# Substitutions in a minibinder against the bacterial toxin RelE

The binder covered a surface of RelE formed by a strand, loop and helix near the start of the target chain, together with the helix at its far end. This surface offered both hydrogen-bonding groups and nonpolar side chains.

Target sequence: MSYKVITLSYFDKQAKRLVKKYPSLKQELISLIESLQNNPTQGVGIGNNCFKIRIAIASKGKGKRGGARIISHVHIDKEKVYLLSMYDKAEQENISDLQIKALLNLIH

Starting binder, 82 residues: MSEKERKEEIIEFAKIIIEEFGDEEDKKILEEFVKSSKKSLARKVLLRMLKRAVLKEKPEKDPDKKEQYKAYEKKIKELLNQ

The binder met this surface through helices 1 and 4. All structures and binding effects described here were computed, and none was checked by experiment. Substitutions always refer to the binder, and target residues are labelled as such.

## E8H

Introduced into the starting design, E8H gave a predicted affinity that was about the same. Histidine rested against target L98 as glutamate had, suggesting that this helix 1 contact did not need a negative charge. The starting design remained the current lead.

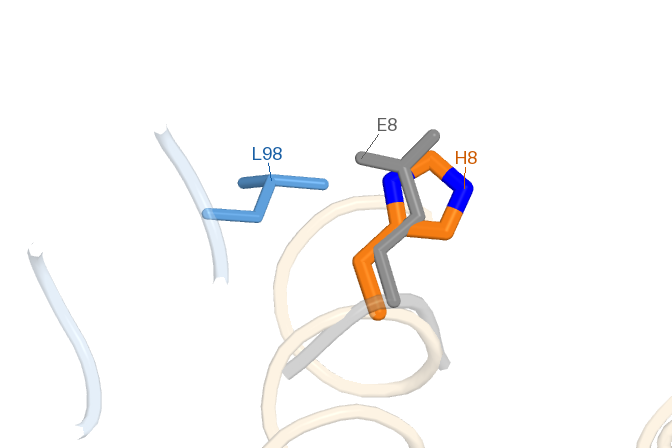
E8H beside target L98, with the old side chain gray, the new one orange and target residues blue. Dashes in these pictures mark polar contacts in a single prediction; the description keeps to bonds found in a majority of the models.

## E9Q/K65Y/Y72M

The E9Q/K65Y/Y72M mutant was predicted to engage the target far less strongly than the current lead. E9 had only grazed target N105. On helix 4, K65 had bonded to the target T7 backbone and formed a salt bridge with target D12, while Y72 had hydrogen-bonded to target S9 and leaned on target L106. No reliable pose emerged, and the loss could not be assigned to one substitution.

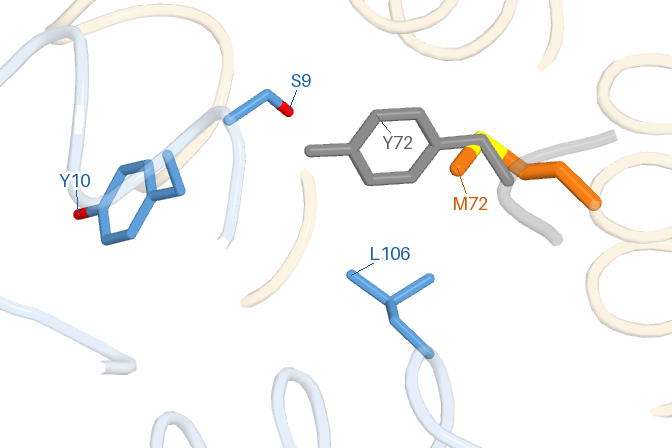
Y72M laid onto the earlier design's pose, with target S9, Y10 and L106.

## I16M/E20A/K65Q

The I16M/E20A/K65Q mutant lost much of its predicted affinity. On helix 1, I16 had nestled among target Y10, Q99, A102 and L103, and E20 had hydrogen-bonded to target S9 and the Y10 backbone. Alanine could not make those side-chain bonds, nor glutamine the K65 salt bridge. Either might have mattered, but the complex was too uncertain to interpret.

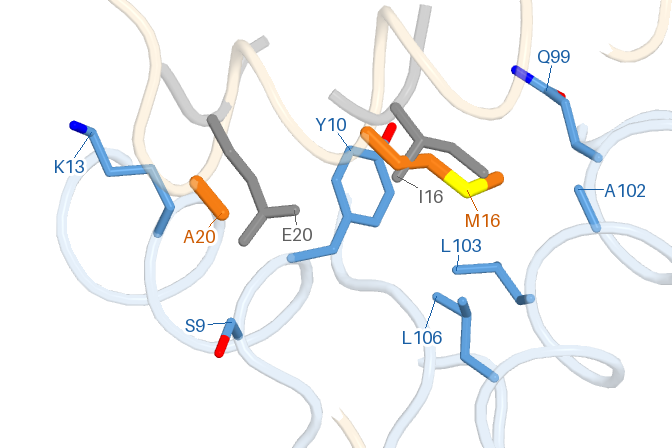
I16M and E20A with target S9, Y10, K13, Q99, A102, L103 and L106.

## E12D

I'd call E12D a heavy loser for predicted binding. Glutamate on helix 1 had lain against target L98 and Q99, whereas aspartate reached only L98. Since the charge was unchanged, side-chain length probably mattered.

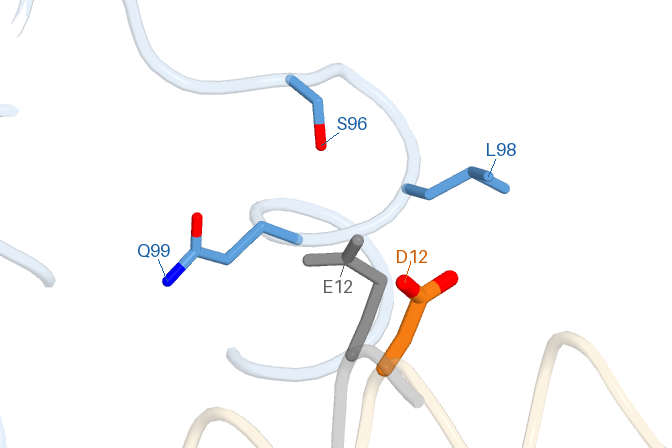
E12D with target S96, L98 and Q99.

## Y72F

With Y72F, binding was expected to fall far below that of the current lead. The ring still met target L106, but without its hydroxyl it no longer bonded to target S9. Binder Y69 picked up a bond to that serine, while binder E19 lost its bond to target Y10. The cost may have come from this wider rearrangement.

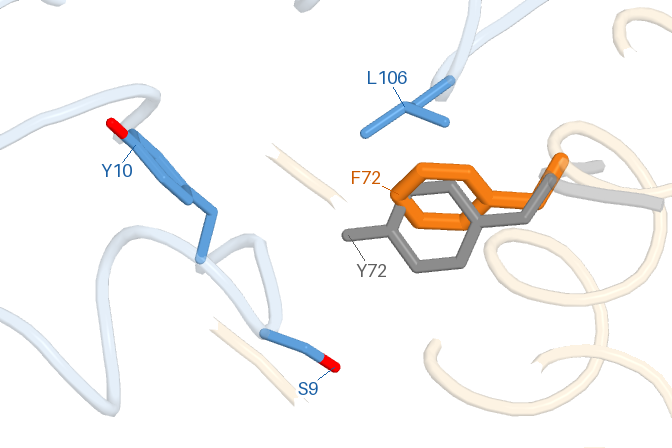
Y72F with target S9, Y10 and L106.

## E8K/K65L/Q68L

The thing to know about E8K/K65L/Q68L was that it greatly weakened the modelled interaction. Position 8, beside target L98, reversed its charge. Leucines replaced both K65 and Q68, which had bonded to the target backbone at T7 and S9 and touched target L8. Stripping polar partners from that backbone was a plausible cause, though no dependable pose was found.

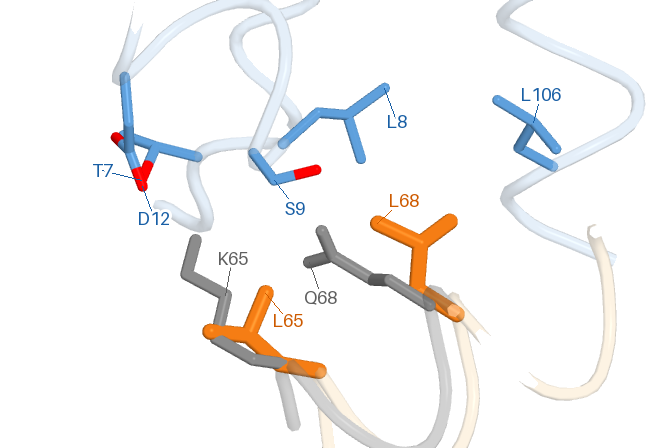
Q68L and K65L laid onto the earlier design's pose, with target T7, L8, S9, D12 and L106.

## E9Y

E9Y left the expected affinity roughly unchanged. Where glutamate on helix 1 had brushed target N105, tyrosine hydrogen-bonded to it and lay against target K101 and A102. Binder E8 lost touch with target L98, perhaps offsetting the new contacts. The substitution was not kept.

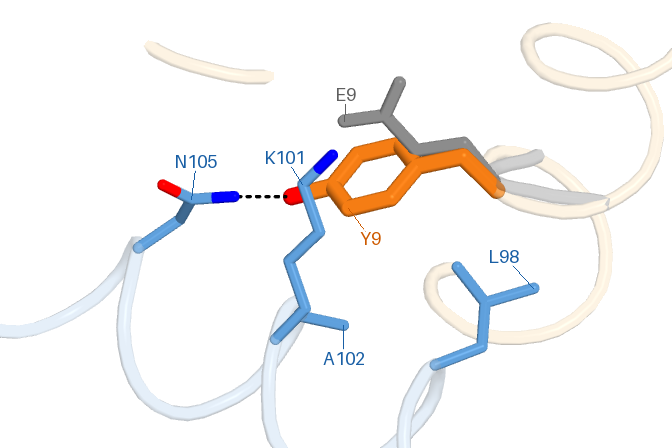
E9Y with target L98, K101, A102 and N105.

## A71Y

The A71Y mutant bound far more weakly in the model than the current lead. Tyrosine on helix 4 kept alanine's contact with target L106 and hydrogen-bonded to target H108, which binder E67 now touched too. However, the bond from binder E19 to target Y10 disappeared. The bulky ring may have disturbed the fit despite adding contacts.

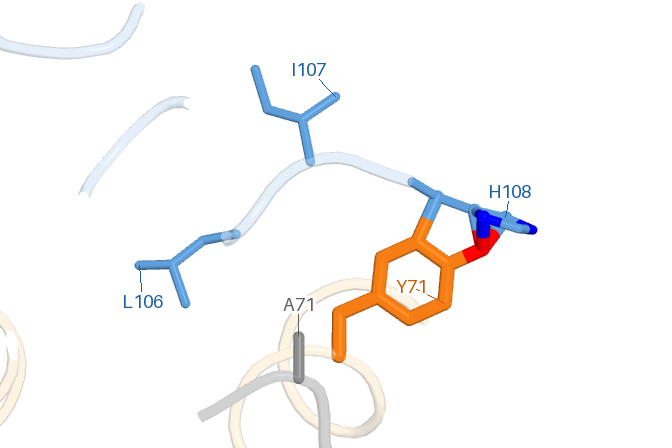
A71Y with target L106, I107 and H108.

## E20Q/K65Y/Q68L

Predicted affinity dropped steeply in the E20Q/K65Y/Q68L mutant. All three original residues had bonded to the target stretch from T7 to K13. The substitutions removed two charges and the Q68 amide together, and without a trustworthy pose their effects could not be separated.

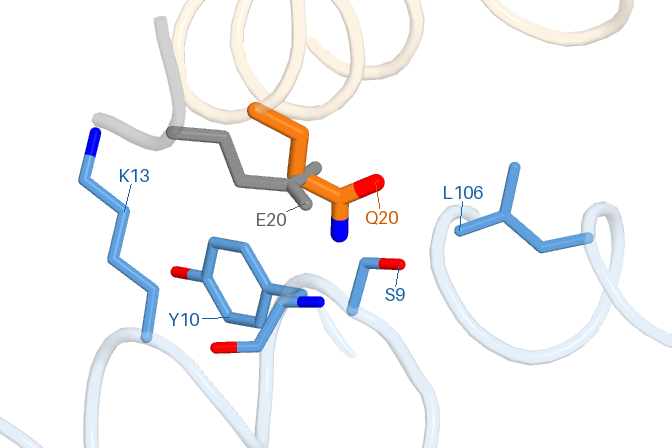
E20Q with target S9, Y10, K13 and L106.

## F13M

I'd count F13M a loser for computed binding. Phenylalanine on helix 1 had pressed on target L106, whereas methionine only skimmed target A102 and N105. Binder D64 gained contact with target I6, but binder E19 lost its bond to target Y10. A flexible chain seemed a poor replacement for the broad ring.

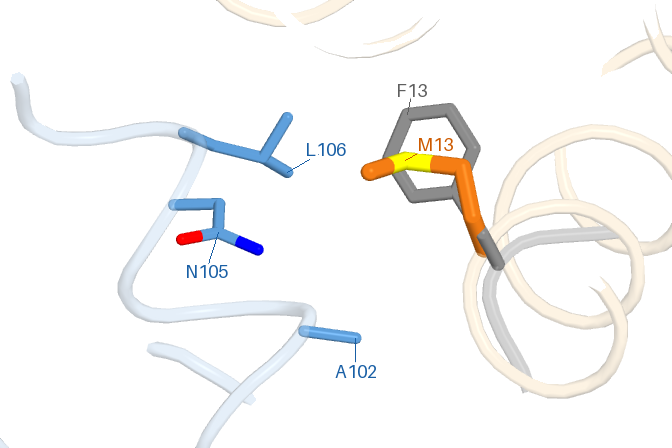
F13M with target A102, N105 and L106.

## Q68H

Once Q68H was introduced, binding was expected to decrease sharply. The binder could no longer be placed with confidence. Glutamine's flexible amide had bonded to the backbone of target T7 and S9, a geometry that the stiffer histidine ring probably could not reproduce.

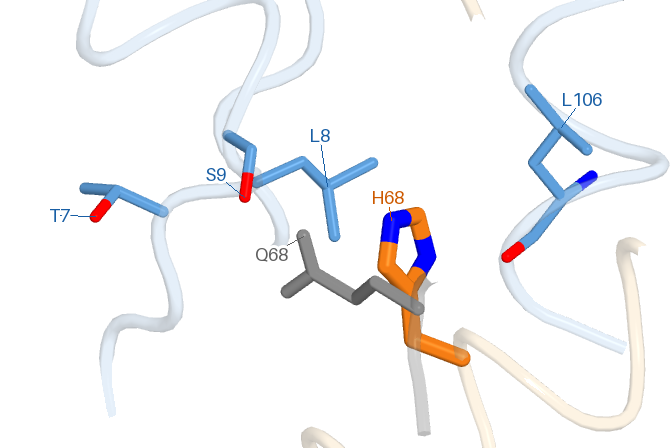
Q68H with target T7, L8, S9 and L106.

## I18V

I18V weakened the predicted interaction. Neither residue at this helix 1 position touched the target consistently, yet binder E19 lost its bond to target Y10 and binder E20 stopped resting against it. The smaller side chain may have changed how the helix was supported.

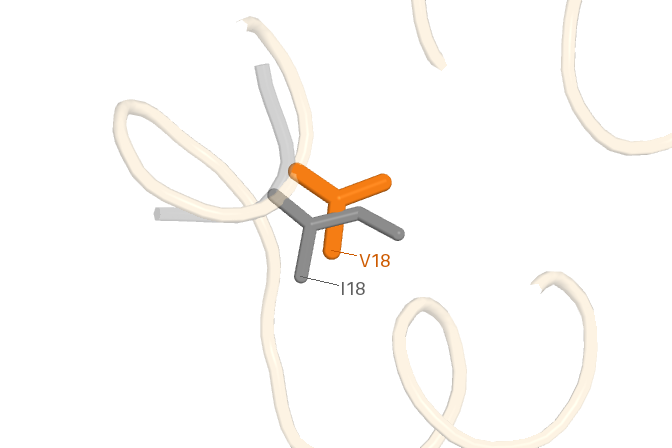
I18V, with no target residue close enough to be drawn.

## D64E

Introduced into the binder, D64E improved the predicted affinity. Aspartate on helix 4 had made no lasting target contact, while glutamate reached target I6. Binder F13 also gained contact with target A102. The extra methylene apparently added reach without changing the charge. This mutant became the current lead.

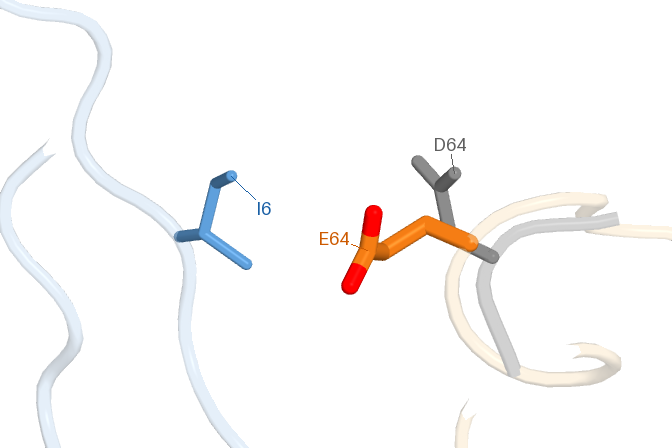
D64E beside target I6.

## E9Q/Q68S/K75M

The E9Q/Q68S/K75M mutant was predicted to engage the target much less strongly than the D64E lead. The pose shifted: S68 bonded to target N105 instead of the T7 and S9 backbone. Q9 met target L98, and M75, replacing a helix 4 lysine that had grazed target N105, lay on target L98, K101 and A102. Binder F13 moved from target L106 to L98. Losing the Q68 anchor might have allowed this slide, but no substitution was isolated.

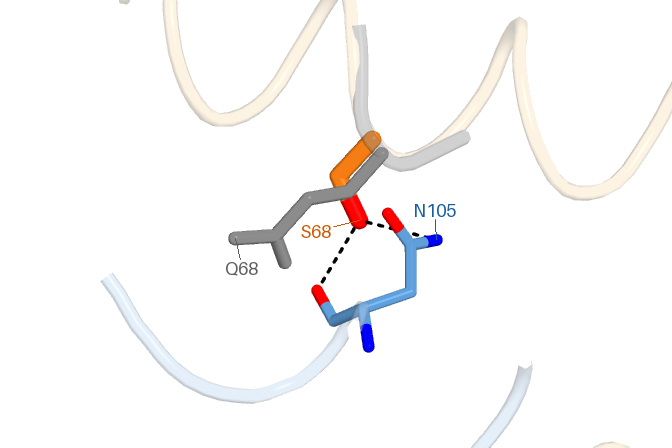
Q68S and target N105, with the old binder laid onto the new pose.

## K65Y

On its own, K65Y cost the binder much of its computed affinity. Tyrosine touched target S9 and hydrogen-bonded to target D12, but gave up lysine's salt bridge and its bonds to target T7. Binder Q68 gained a bond to target S9, while binder E19 lost its bond to target Y10. A neutral hydroxyl appeared unable to stand in for the charged amine.

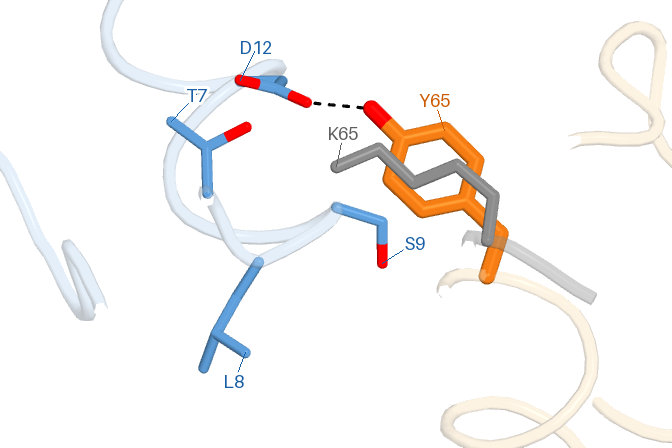
K65Y with target T7, L8, S9 and D12.

## E9F

I'd call E9F a winner for predicted binding. Glutamate had scarcely reached target N105, whereas phenylalanine spread over target L98, K101 and A102, and binder K75 settled against target N105. The gain came despite binder E8 leaving target L98 and binder Y72 losing its bond to target S9, so that bond was not indispensable.

Unlike tyrosine, phenylalanine covered target L98, which may explain its advantage, although the two were tried on different leads. D64E/E9F became the current lead.

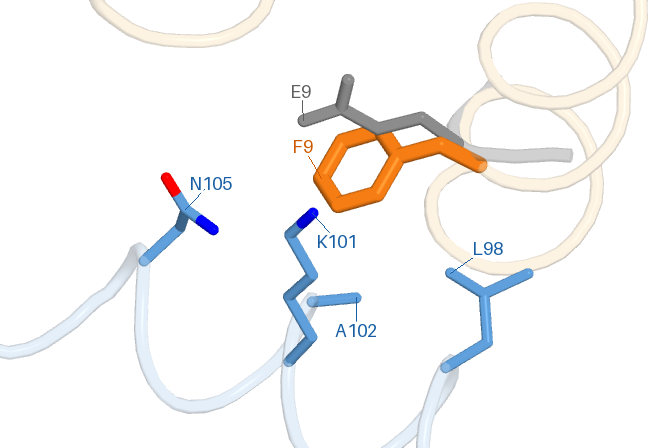
E9F with target L98, K101, A102 and N105.

## E20D/F33Y/L41F

With E20D/F33Y/L41F, binding was expected to increase over the current lead. D20 kept glutamate's contacts with target S9 and Y10, and its backbone bonded to target K13. Binder K65 now touched target S9, and binder Y69 hydrogen-bonded to it. Positions 33 and 41, on helices 2 and 3, made no steady target contact before or after, so any contribution was probably indirect. None could be credited alone, and all three were kept.

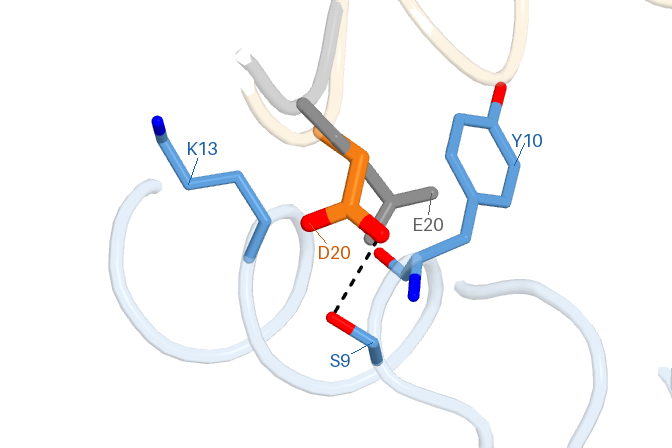
E20D with target S9, Y10 and K13.

## The final design

The best design carried E9F/E20D/F33Y/L41F/D64E. It was predicted to bind far better than the starting design, with a confidently modelled interface.

Final sequence: MSEKERKEFIIEFAKIIIEDFGDEEDKKILEEYVKSSKKSFARKVLLRMLKRAVLKEKPEKDPEKKEQYKAYEKKIKELLNQ

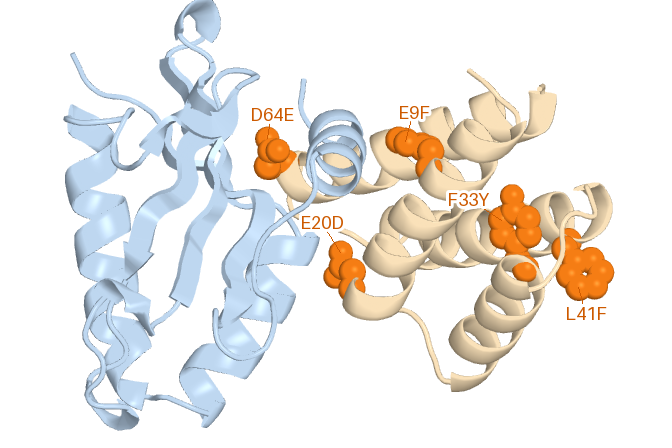
The final complex, with the target pale blue, the binder pale orange and side chains that differ from the start as orange spheres.

## What this target wants from a binder

Along the target's last helix, the predictions favored nonpolar cover: phenylalanine at binder position 9 over target L98, K101 and A102, and at position 13 against target A102 and L106. They also favored full-length glutamate at 12, small alanine at 71 and tyrosine at 72. Binder I16 sat between target Y10 and that helix, though it was never changed alone.

Along target I6 to K13, they favored precisely placed polar groups: lysine at binder position 65 for target T7 and D12, glutamine at 68 for the target backbone, and glutamate at 64 to reach target I6. Acidic residues at binder positions 19 and 20 served target Y10 and S9, with binder Y69 also bonding to that serine.

The predictions argued against replacing binder K65 or Q68, shortening E12 or I18, removing the F13 ring or Y72 hydroxyl, and enlarging A71. Loss of the bond from binder E19 to target Y10 repeatedly accompanied weaker predicted binding, even when new contacts formed elsewhere.